Substitutions in a nanobody designed against a DNA-formamidopyrimidine glycosylase family protein

Target, a DNA-formamidopyrimidine glycosylase family protein from Chitinophagaceae (possibly one domain of it): MPEGPSIIILKELLLPFKNRKVMAASGYAKIDIKNLLNKKITDIKSWGKHTLICFNGFTIRIHLMMFGSYRINEEKEKANPTLRLEFSKGERINFYTCAVKILEEPLDDI

Starting nanobody (VHH), numbered sequentially rather than by an antibody scheme: QVQLQESGGGLVQAGGSLRLSCAASGRTSSIKATGWFRQAPGKEREFVAAIFSIGDYTYDADSVKGRFAISRDNAKNTVYLQMNSLKPEDTAVYYCAADRGNRYTILSEYYDYWGQGTQVTVSS

The two are predicted to dock like this:
């Protein structure tokens, strides 16, 4: 069944976005999306079933759940992203049907 | 279905100030963001500042932060760019642009409508 790659594969696919600035952000996630604009990704981590996109002072926590999926540099047809991050040179990350949360507390070593 | 007209450009000495205006007409209620971009000769167009409808959120490029301020008068369908402490490096054609998409962006390719530009020249 699984339509998307595992959490480890997602982390690996997102690593090239480390040190990249978010140039556009959109989506229906219940987070303050405007605060992502022009913020630089400092790290990509995984923790349990979560993928962590780390910034200075906060982290986006992504959980794909049962029906979540993602596309990198492409879009899922006829779907609105839960969260879409865009970067220079037309690069982008799209998350669909995911749980998305902002963590503002310092992350543990793990 | 949106028309934008810039005004307020001109020649000013370094350290001076100018206020640019971007008047919108047509289907102005569809505008979600108004941005200012600039292009100097031989250079790529760059983002300057934007104001977004949701939350009256404004965002300024690092190169102008603290010197430029974007604002909006909804009654006049006009967005302003107050430019203070101008430098010769600010010399460019300034364009206002409108994005109707439900997003926060500083990428010029997402702005659907553009004015014709107004020249700002800062002499040293």
């Amino acid at each position: 069944m699984p339509e998307g790659p595992s959490i480890i594969i997602l982390k690996e696919l997102l690593l090239p976005f480390k040190n990249r600035k978010v140039m556009a952000a959109s989506g229906y996630a219940k987070i303050d999306i405007k605060n992502l604009l022009n913020k630089k990704i400092t790290d990509i981590k995984s923790w349990g079933k979560h993928t962590l996109i780390c910034f200075n002072g906060f982290t986006i926590r992504i959980h794909l759940m049962m029906f979540g999926s993602y596309r990198i540099n492409e879009e899922k047809e006829k779907a609105n992203p839960t969260l879409r991050l865009e970067f220079s040179k037309g690069e982008r990350i799209n998350f669909y049907t995911c749980a998305v949360k902002i963590l503002e507390e310092p992350l543990d070593d793990i | 279905q949106v028309q934008l007209q810039e005004s307020g450009g001109g020649l000013v000495q370094a350290g001076g100030s100018l206020r640019l205006s971007c008047a919108a007409s047509g289907r102005t209620s569809s505008i979600k963001a108004t941005g200012w971009f600039r292009q100097a000769p031989g250079k790529e167009r760059e983002f300057v500042a934007a104001i977004f409808s949701i939350g009256d959120y404004t965002y300024d490029a690092d190169s102008v932060k603290g010197r430029f301020a974007i604002s909006r008068d909804n009654a006049k369908n006009t967005v302003y760019l107050q430019m203070n402490s101008l430098k010769p490096e600010d010399t460019a054609v300034y364009y206002c642009a409108a994005d109707r998409g439900n997003r926060y962006t500083i990428l010029s390719e997402y702005y659907d409508y553009w004015g014709q530009g107004t020249q700002v020249t800062v002499s040293s």

The structures and binding effects described here are computed predictions, not experimental findings.

1. With Y104G and L107P in CDR3, the nanobody was predicted to be a much weaker binder than the starting design. Its Tyr104 had made a backbone-to-backbone hydrogen bond with target Ala25 and rested against Ile33 and Lys34, while its Leu107 lay on target Met23. The variant could not be placed reliably. Glycine removes the ring and loosens the backbone, and proline restricts the backbone, so either could have upset a loop that pairs with a target strand.

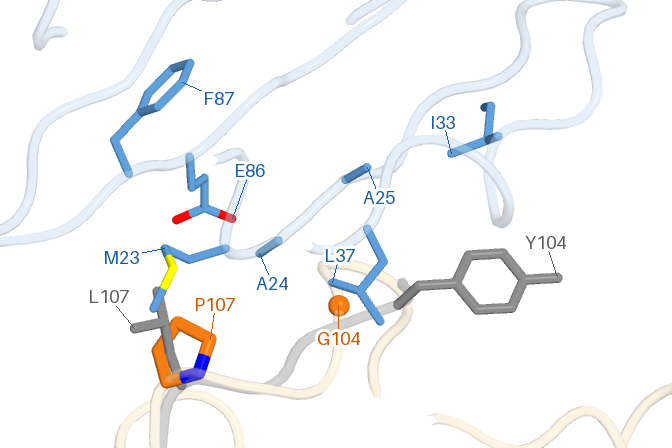
Y104G and L107P, laid onto the earlier design's pose near target Met23, Ala25 and Ile33, with old side chains gray, new ones orange and target residues blue. Throughout, dashed lines are the polar contacts of just the one model drawn; a bond that most other predictions lack is treated as absent in the text.

2. For Y57L with Y59F, the short version was likely much worse binding. In CDR2, Tyr57 had leaned on target Lys34, and Tyr59 had covered target Leu37 and Asn38, hydrogen bonding to the latter. The variant gave up the ring at 57 and both hydroxyls, and no dependable complex emerged. The cost could not be divided between the two positions.

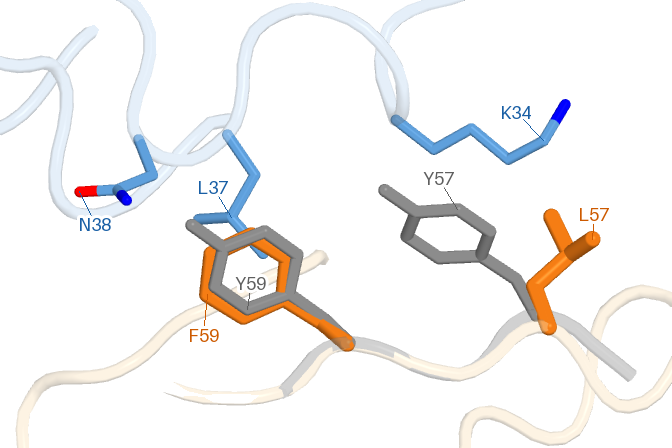
Y57L and Y59F, laid onto the earlier design's pose beside target Lys34, Leu37 and Asn38.

3. The pair Y57R and Y59H was predicted to be strongly affinity-reducing, and it left the binding mode uncertain. Arginine brought a positive charge to the position facing target Lys34, while histidine offered target Leu37 a smaller, more polar ring. Both were plausible liabilities, but this variant did not separate them.

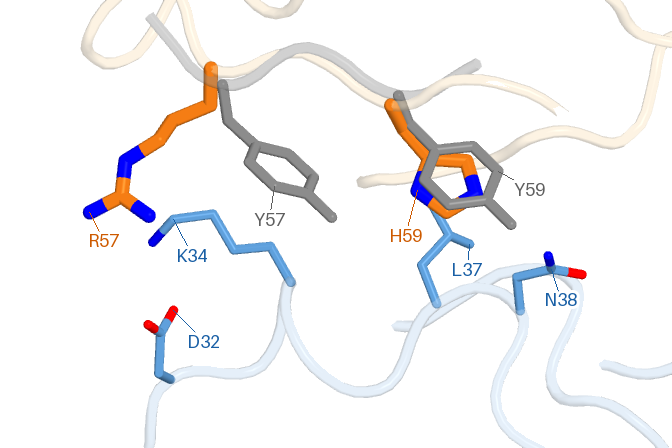
Y57R and Y59H with target Asp32, Lys34, Leu37 and Asn38.

4. The N102L substitution compromised predicted affinity. Asn102, in CDR3, had only grazed target Ser26, yet with leucine there the complex was no longer modelled with confidence. So slight a contact did not explain the loss. The polar amide may have helped to shape the loop in a way that a hydrocarbon of similar size could not.

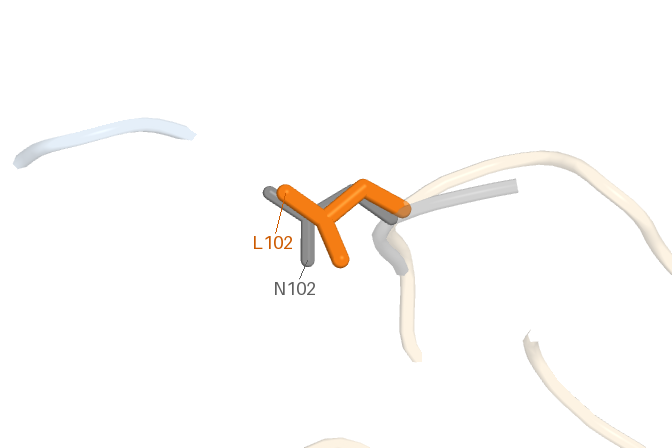
N102L, with no target residue close enough to be drawn.

5. Predicted binding after S53G was on par with that of the running best. Neither serine nor glycine at this CDR2 position made a lasting contact with the target, consistent with a small side chain that mattered little to the interface. Elsewhere, binder Tyr110 picked up a contact with target Ala24 without evident benefit. The substitution was not carried forward.

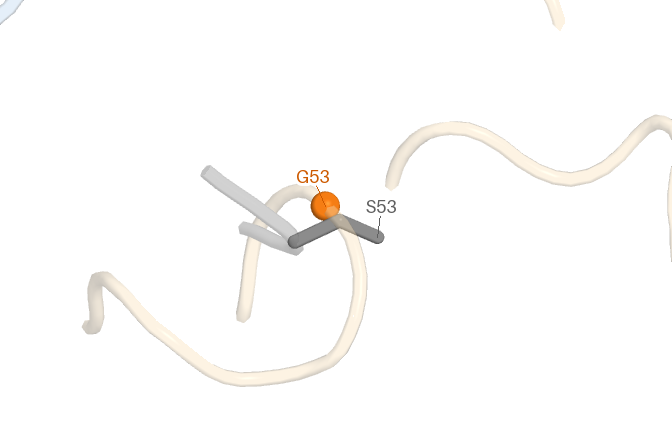
S53G, with no target residue near enough to be shown.

6. Judged against the running best, A33P conferred greatly diminished binding in the model. The binder's Ala33, in CDR1, had no persistent contact with the target, so the failure to find a credible complex had no direct explanation at the interface. Proline lacks a backbone NH and may have distorted the structure supporting the binding loops.

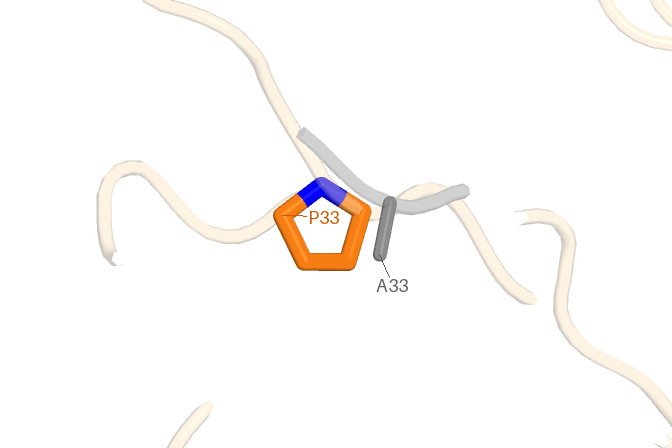
A33P, with no target residue within drawing distance.

7. As a variant of the running best, R103T with L107Y was expected to be a far weaker binder. In CDR3, Arg103 had brushed target Ala25 and Ser26, and Leu107 had sat against target Met23. Threonine put a short, branched side chain in place of a long, charged one, and tyrosine added bulk at an aliphatic contact. With no trustworthy placement to inspect, either could have been responsible.

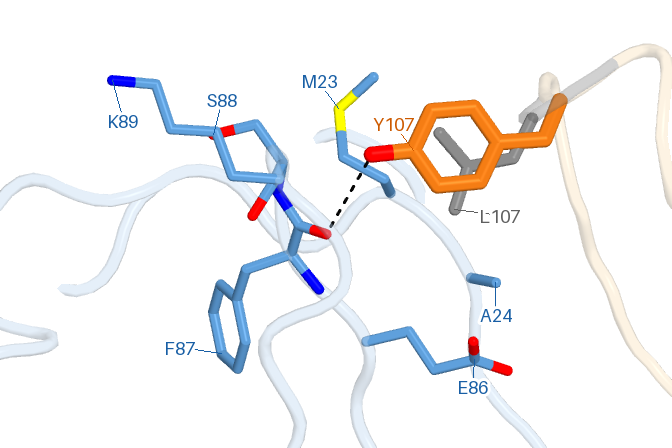
L107Y with target Met23, Ala24, Glu86 and Phe87.

8. The outlook for R103F with I106T was likely much worse binding. Binder Ile106 had both hydrogen bonded to the backbone of target Met23 through its own backbone and made hydrophobic contact with Met23 and Leu37. Threonine keeps the branching but brings a hydroxyl to that greasy patch. Since Arg103 was lost too, the poorly defined complex could not be blamed on threonine alone.

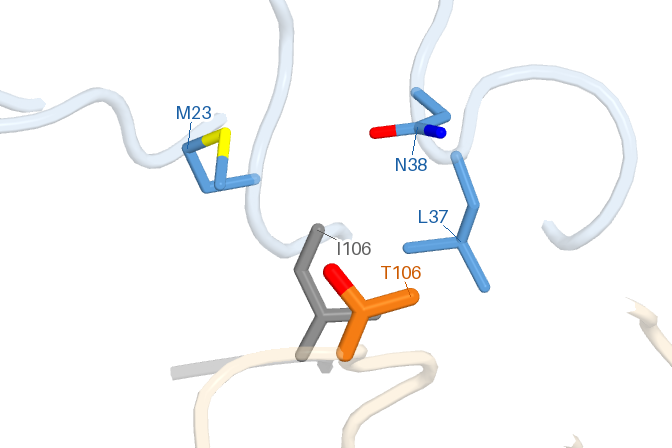
I106T with target Met23, Leu37 and Asn38.

9. Together, Y104W and L107V were computed to be sharply affinity-reducing. Tryptophan asked for more room where binder Tyr104 had met target Ile33 and Lys34, and valine shortened the side chain that had reached target Met23. The variant found no convincing position on the target. Retaining an aromatic and an aliphatic residue was evidently not enough, which suggested that shape mattered at one or both sites.

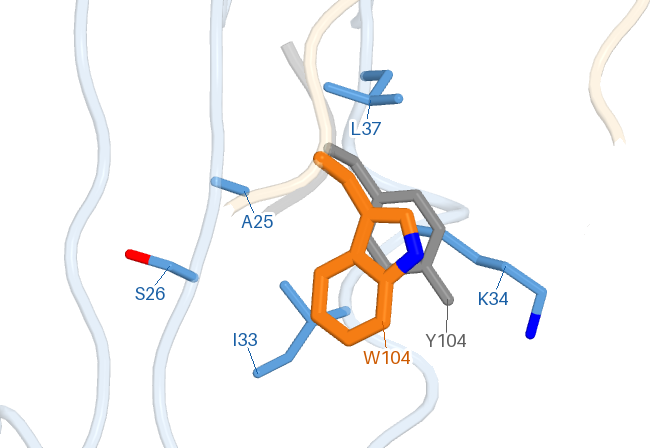
Y104W with target Ala25, Ile33, Lys34 and Leu37.

10. The R103M substitution severely compromised predicted affinity. Methionine preserved much of the length and flexibility of binder Arg103 but removed its guanidinium, and the complex became uncertain. Arginine's marginal contacts with target Ala25 and Ser26 hardly accounted for this. Its charge or hydrogen bonding may have served a less direct purpose, such as organizing CDR3.

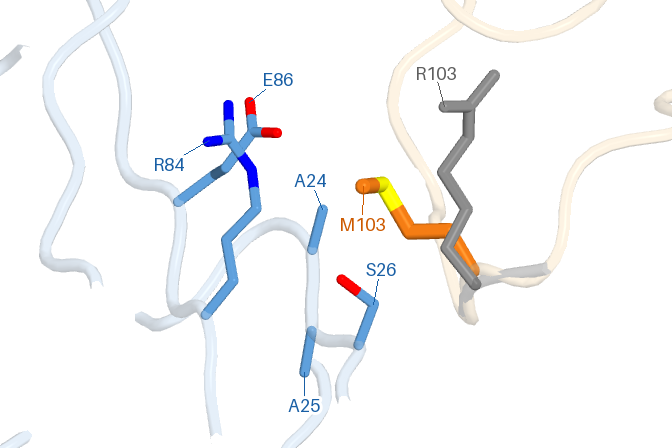
R103M with target Ala24, Ala25, Ser26, Arg84 and Glu86.

11. Binding after Y57R alone was predicted to be far worse than that of the running best, again without a well-defined complex. This change was therefore damaging even without the histidine that accompanied it in variant 3. A tyrosine ring can lie along the aliphatic stem of target Lys34, whereas arginine probably fitted less well and set one positive charge near another.

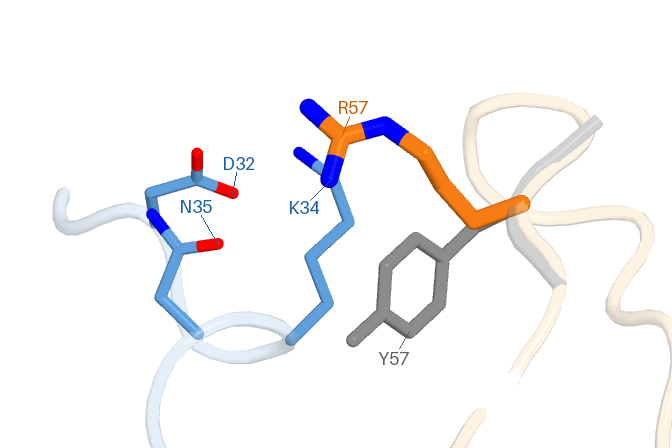
Y57R, laid onto the earlier design's pose near target Asp32, Lys34 and Asn35.

12. Compared with the running best, R103Y conferred much poorer predicted binding. A ring at this CDR3 position, beside target Ala25 and Ser26, yielded no reliable placement. Tyrosine can hydrogen bond but, like methionine, is uncharged, so the result strengthened the inference that arginine's charged end mattered. The contacts did not show how.

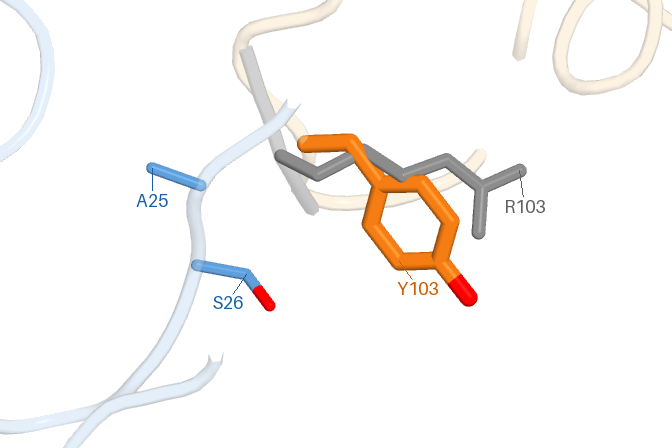
R103Y with target Ala25 and Ser26.

13. The variant carrying Y59L and Y104F was predicted to be a stronger binder than the running best. Binder Leu59 still touched target Leu37 and Asn38, although tyrosine's hydrogen bond to Asn38 was gone. Binder Phe104 kept the backbone bond to Ala25 and the contact with Lys34, but lost the one with Ile33. Meanwhile, binder Tyr57 gained a hydrogen bond to the backbone of Lys34. The smaller leucine may have let CDR2 settle more favorably, though this variant could not assign the credit. Both substitutions were carried forward in the new running best.

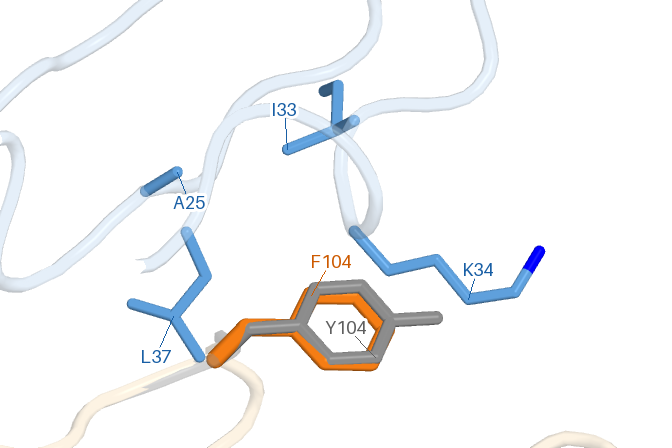
Y104F with target Ala25, Ile33, Lys34 and Leu37.

14. For S53G with L59Y, the prediction came down to much worse binding. Binder Ser53 had still made no consistent contact, whereas Leu59 had lain against target Leu37 and Asn38, and the variant could not be positioned with any assurance. Because S53G had been about neutral in the starting design, the returning tyrosine was the likelier cause.

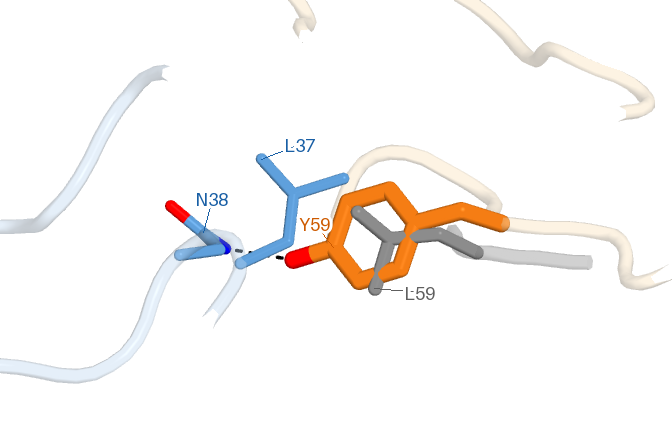
L59Y with target Leu37 and Asn38.

15. The combination of Y57R and R103S was modelled as heavily affinity-reducing, with no secure binding mode. Binder Tyr57 had by now been both resting on target Lys34 and hydrogen bonding to its backbone. Serine, in turn, lacked the reach and charge of binder Arg103 near target Ala25 and Ser26. Y57R had already been costly by itself, so little could be concluded about serine.

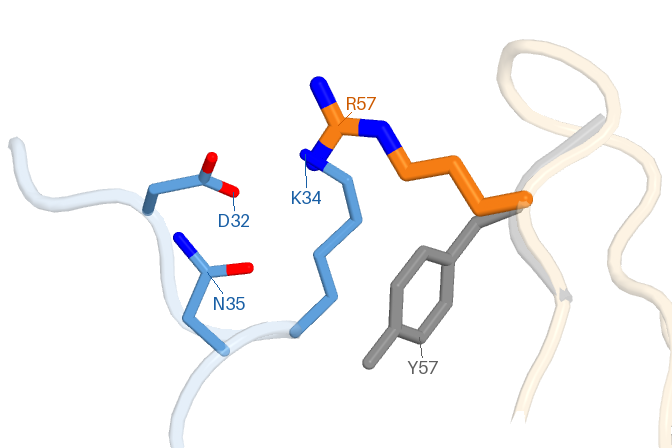
Y57R, laid onto the earlier design's pose beside target Asp32, Lys34 and Asn35.

16. The L59Y substitution on its own badly compromised predicted affinity and left the complex unresolved. This isolated position 59: with Phe104 present, leucine was much preferred, even though tyrosine had once hydrogen bonded to target Asn38. A compact aliphatic side chain probably suited the surface at Leu37 and Asn38 better than a long ring. It also showed that Y104F alone did not produce the gain in variant 13, while leaving open whether it helped alongside leucine.

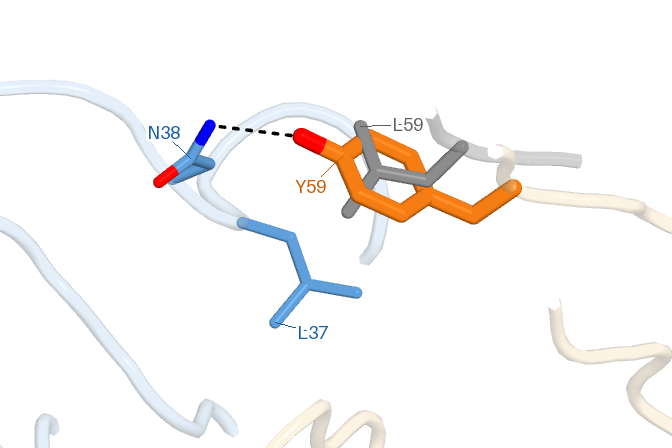
L59Y beside target Leu37 and Asn38.

17. Binding after N102S was expected to be worse than that of the running best. The faint contact between binder Asn102 and target Ser26 disappeared, and serine made no stable contact in its place. Both a hydrophobic and a smaller polar replacement had now fallen short. That pointed to a role for the amide itself, perhaps within CDR3, although the target contacts could not establish it.

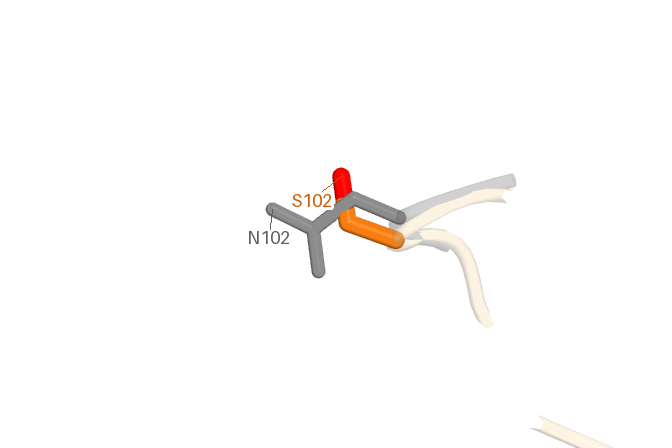
N102S, with no target residue close enough to appear.

18. Judged against the running best, Y110N conferred greatly improved predicted binding. Tyr110, in CDR3, had lain against target Glu86 and hydrogen bonded to it, whereas asparagine only skimmed Ala24 and Glu86. Binder Leu107, however, now reached Glu86 as well as Met23. Removing the ring may have allowed the loop to sit more snugly against the target's strands, outweighing the lost hydrogen bond. Asn110 was carried forward with Leu59 and Phe104.

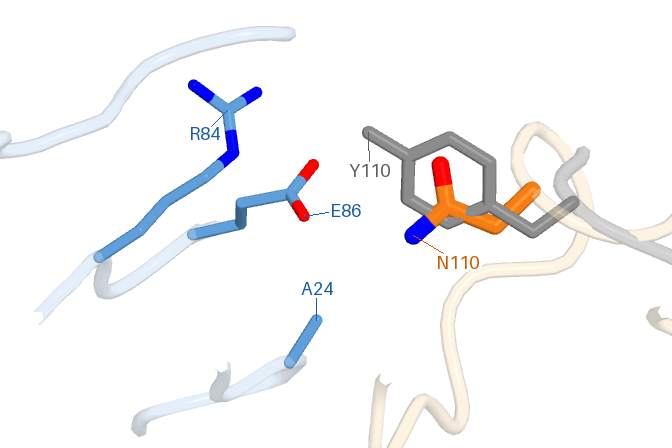
Y110N with target Ala24, Arg84 and Glu86.

19. As a variant of the running best, I106F was predicted to be a much weaker binder. Like isoleucine, phenylalanine made the backbone hydrogen bond to target Met23 and touched Met23, Leu37 and Asn38. The losses appeared in CDR2, where binder Phe52 parted from target Leu37 and binder Leu59 from target Asn38. The larger ring probably kept its own contacts by crowding out neighbors that shared the same patch, and Ile106 was retained.

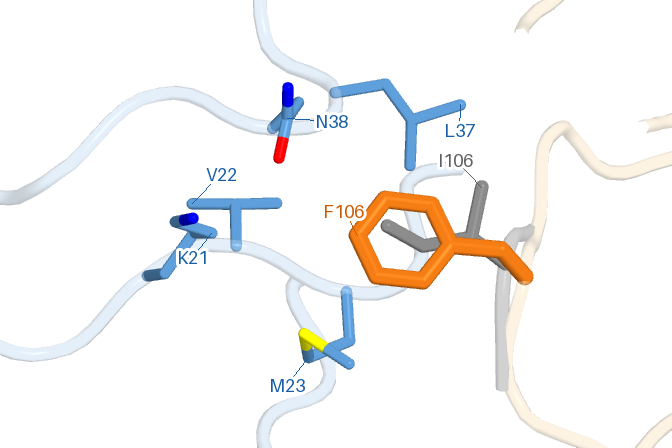
I106F with target Val22, Met23, Leu37 and Asn38.

The best design overall was variant 18, which differed from the start by Y59L, Y104F and Y110N. It was predicted to bind far better than the starting nanobody, and its interface was modelled with confidence.

Final sequence: QVQLQESGGGLVQAGGSLRLSCAASGRTSSIKATGWFRQAPGKEREFVAAIFSIGDYTLDADSVKGRFAISRDNAKNTVYLQMNSLKPEDTAVYYCAADRGNRFTILSENYDYWGQGTQVTVSS

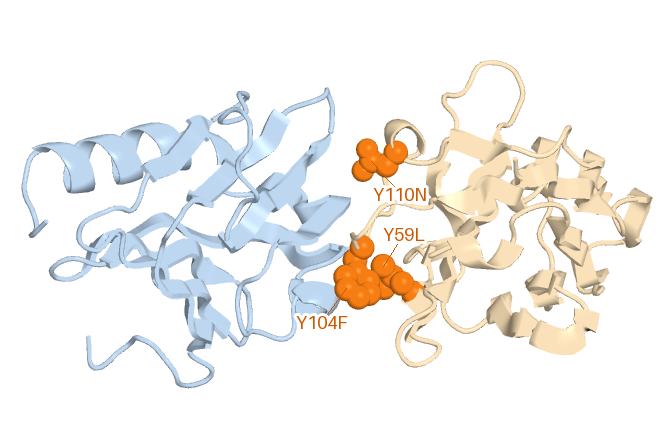
The whole final complex, with the target pale blue, the binder pale orange and the side chains that differ from the start as orange spheres.

For this target, the predictions favor a CDR3 that pairs backbone to backbone with the Met23 to Ala25 strand through binder positions 104 and 106, with Thr105 over target Ala24. Position 104 carried phenylalanine against target Lys34, though its advantage over tyrosine was never isolated. Position 106 appears to need a hydrophobic side chain of isoleucine's size for target Met23, Leu37 and Asn38, and Leu107 extends the contact across Met23 and Glu86. In CDR2, the favored arrangement is Tyr57 on target Lys34, a compact leucine at 59 against Leu37 and Asn38, and Phe52, which was never varied, on Leu37. At 110, the small polar asparagine is preferred to tyrosine.

The predictions argue against arginine at binder position 57 opposite target Lys34, extra bulk at 106, proline at binder position 33, and a return to tyrosine at 59 or 110 merely to recover a hydrogen bond. They also favor keeping Asn102 and Arg103, since every variant that replaced either fared worse despite their slight contact with the target. Glycine or tryptophan at 104, threonine at 106, and proline, tyrosine or valine at 107 appeared only in unfavorable pairs, so they are suspect without being individually ruled out.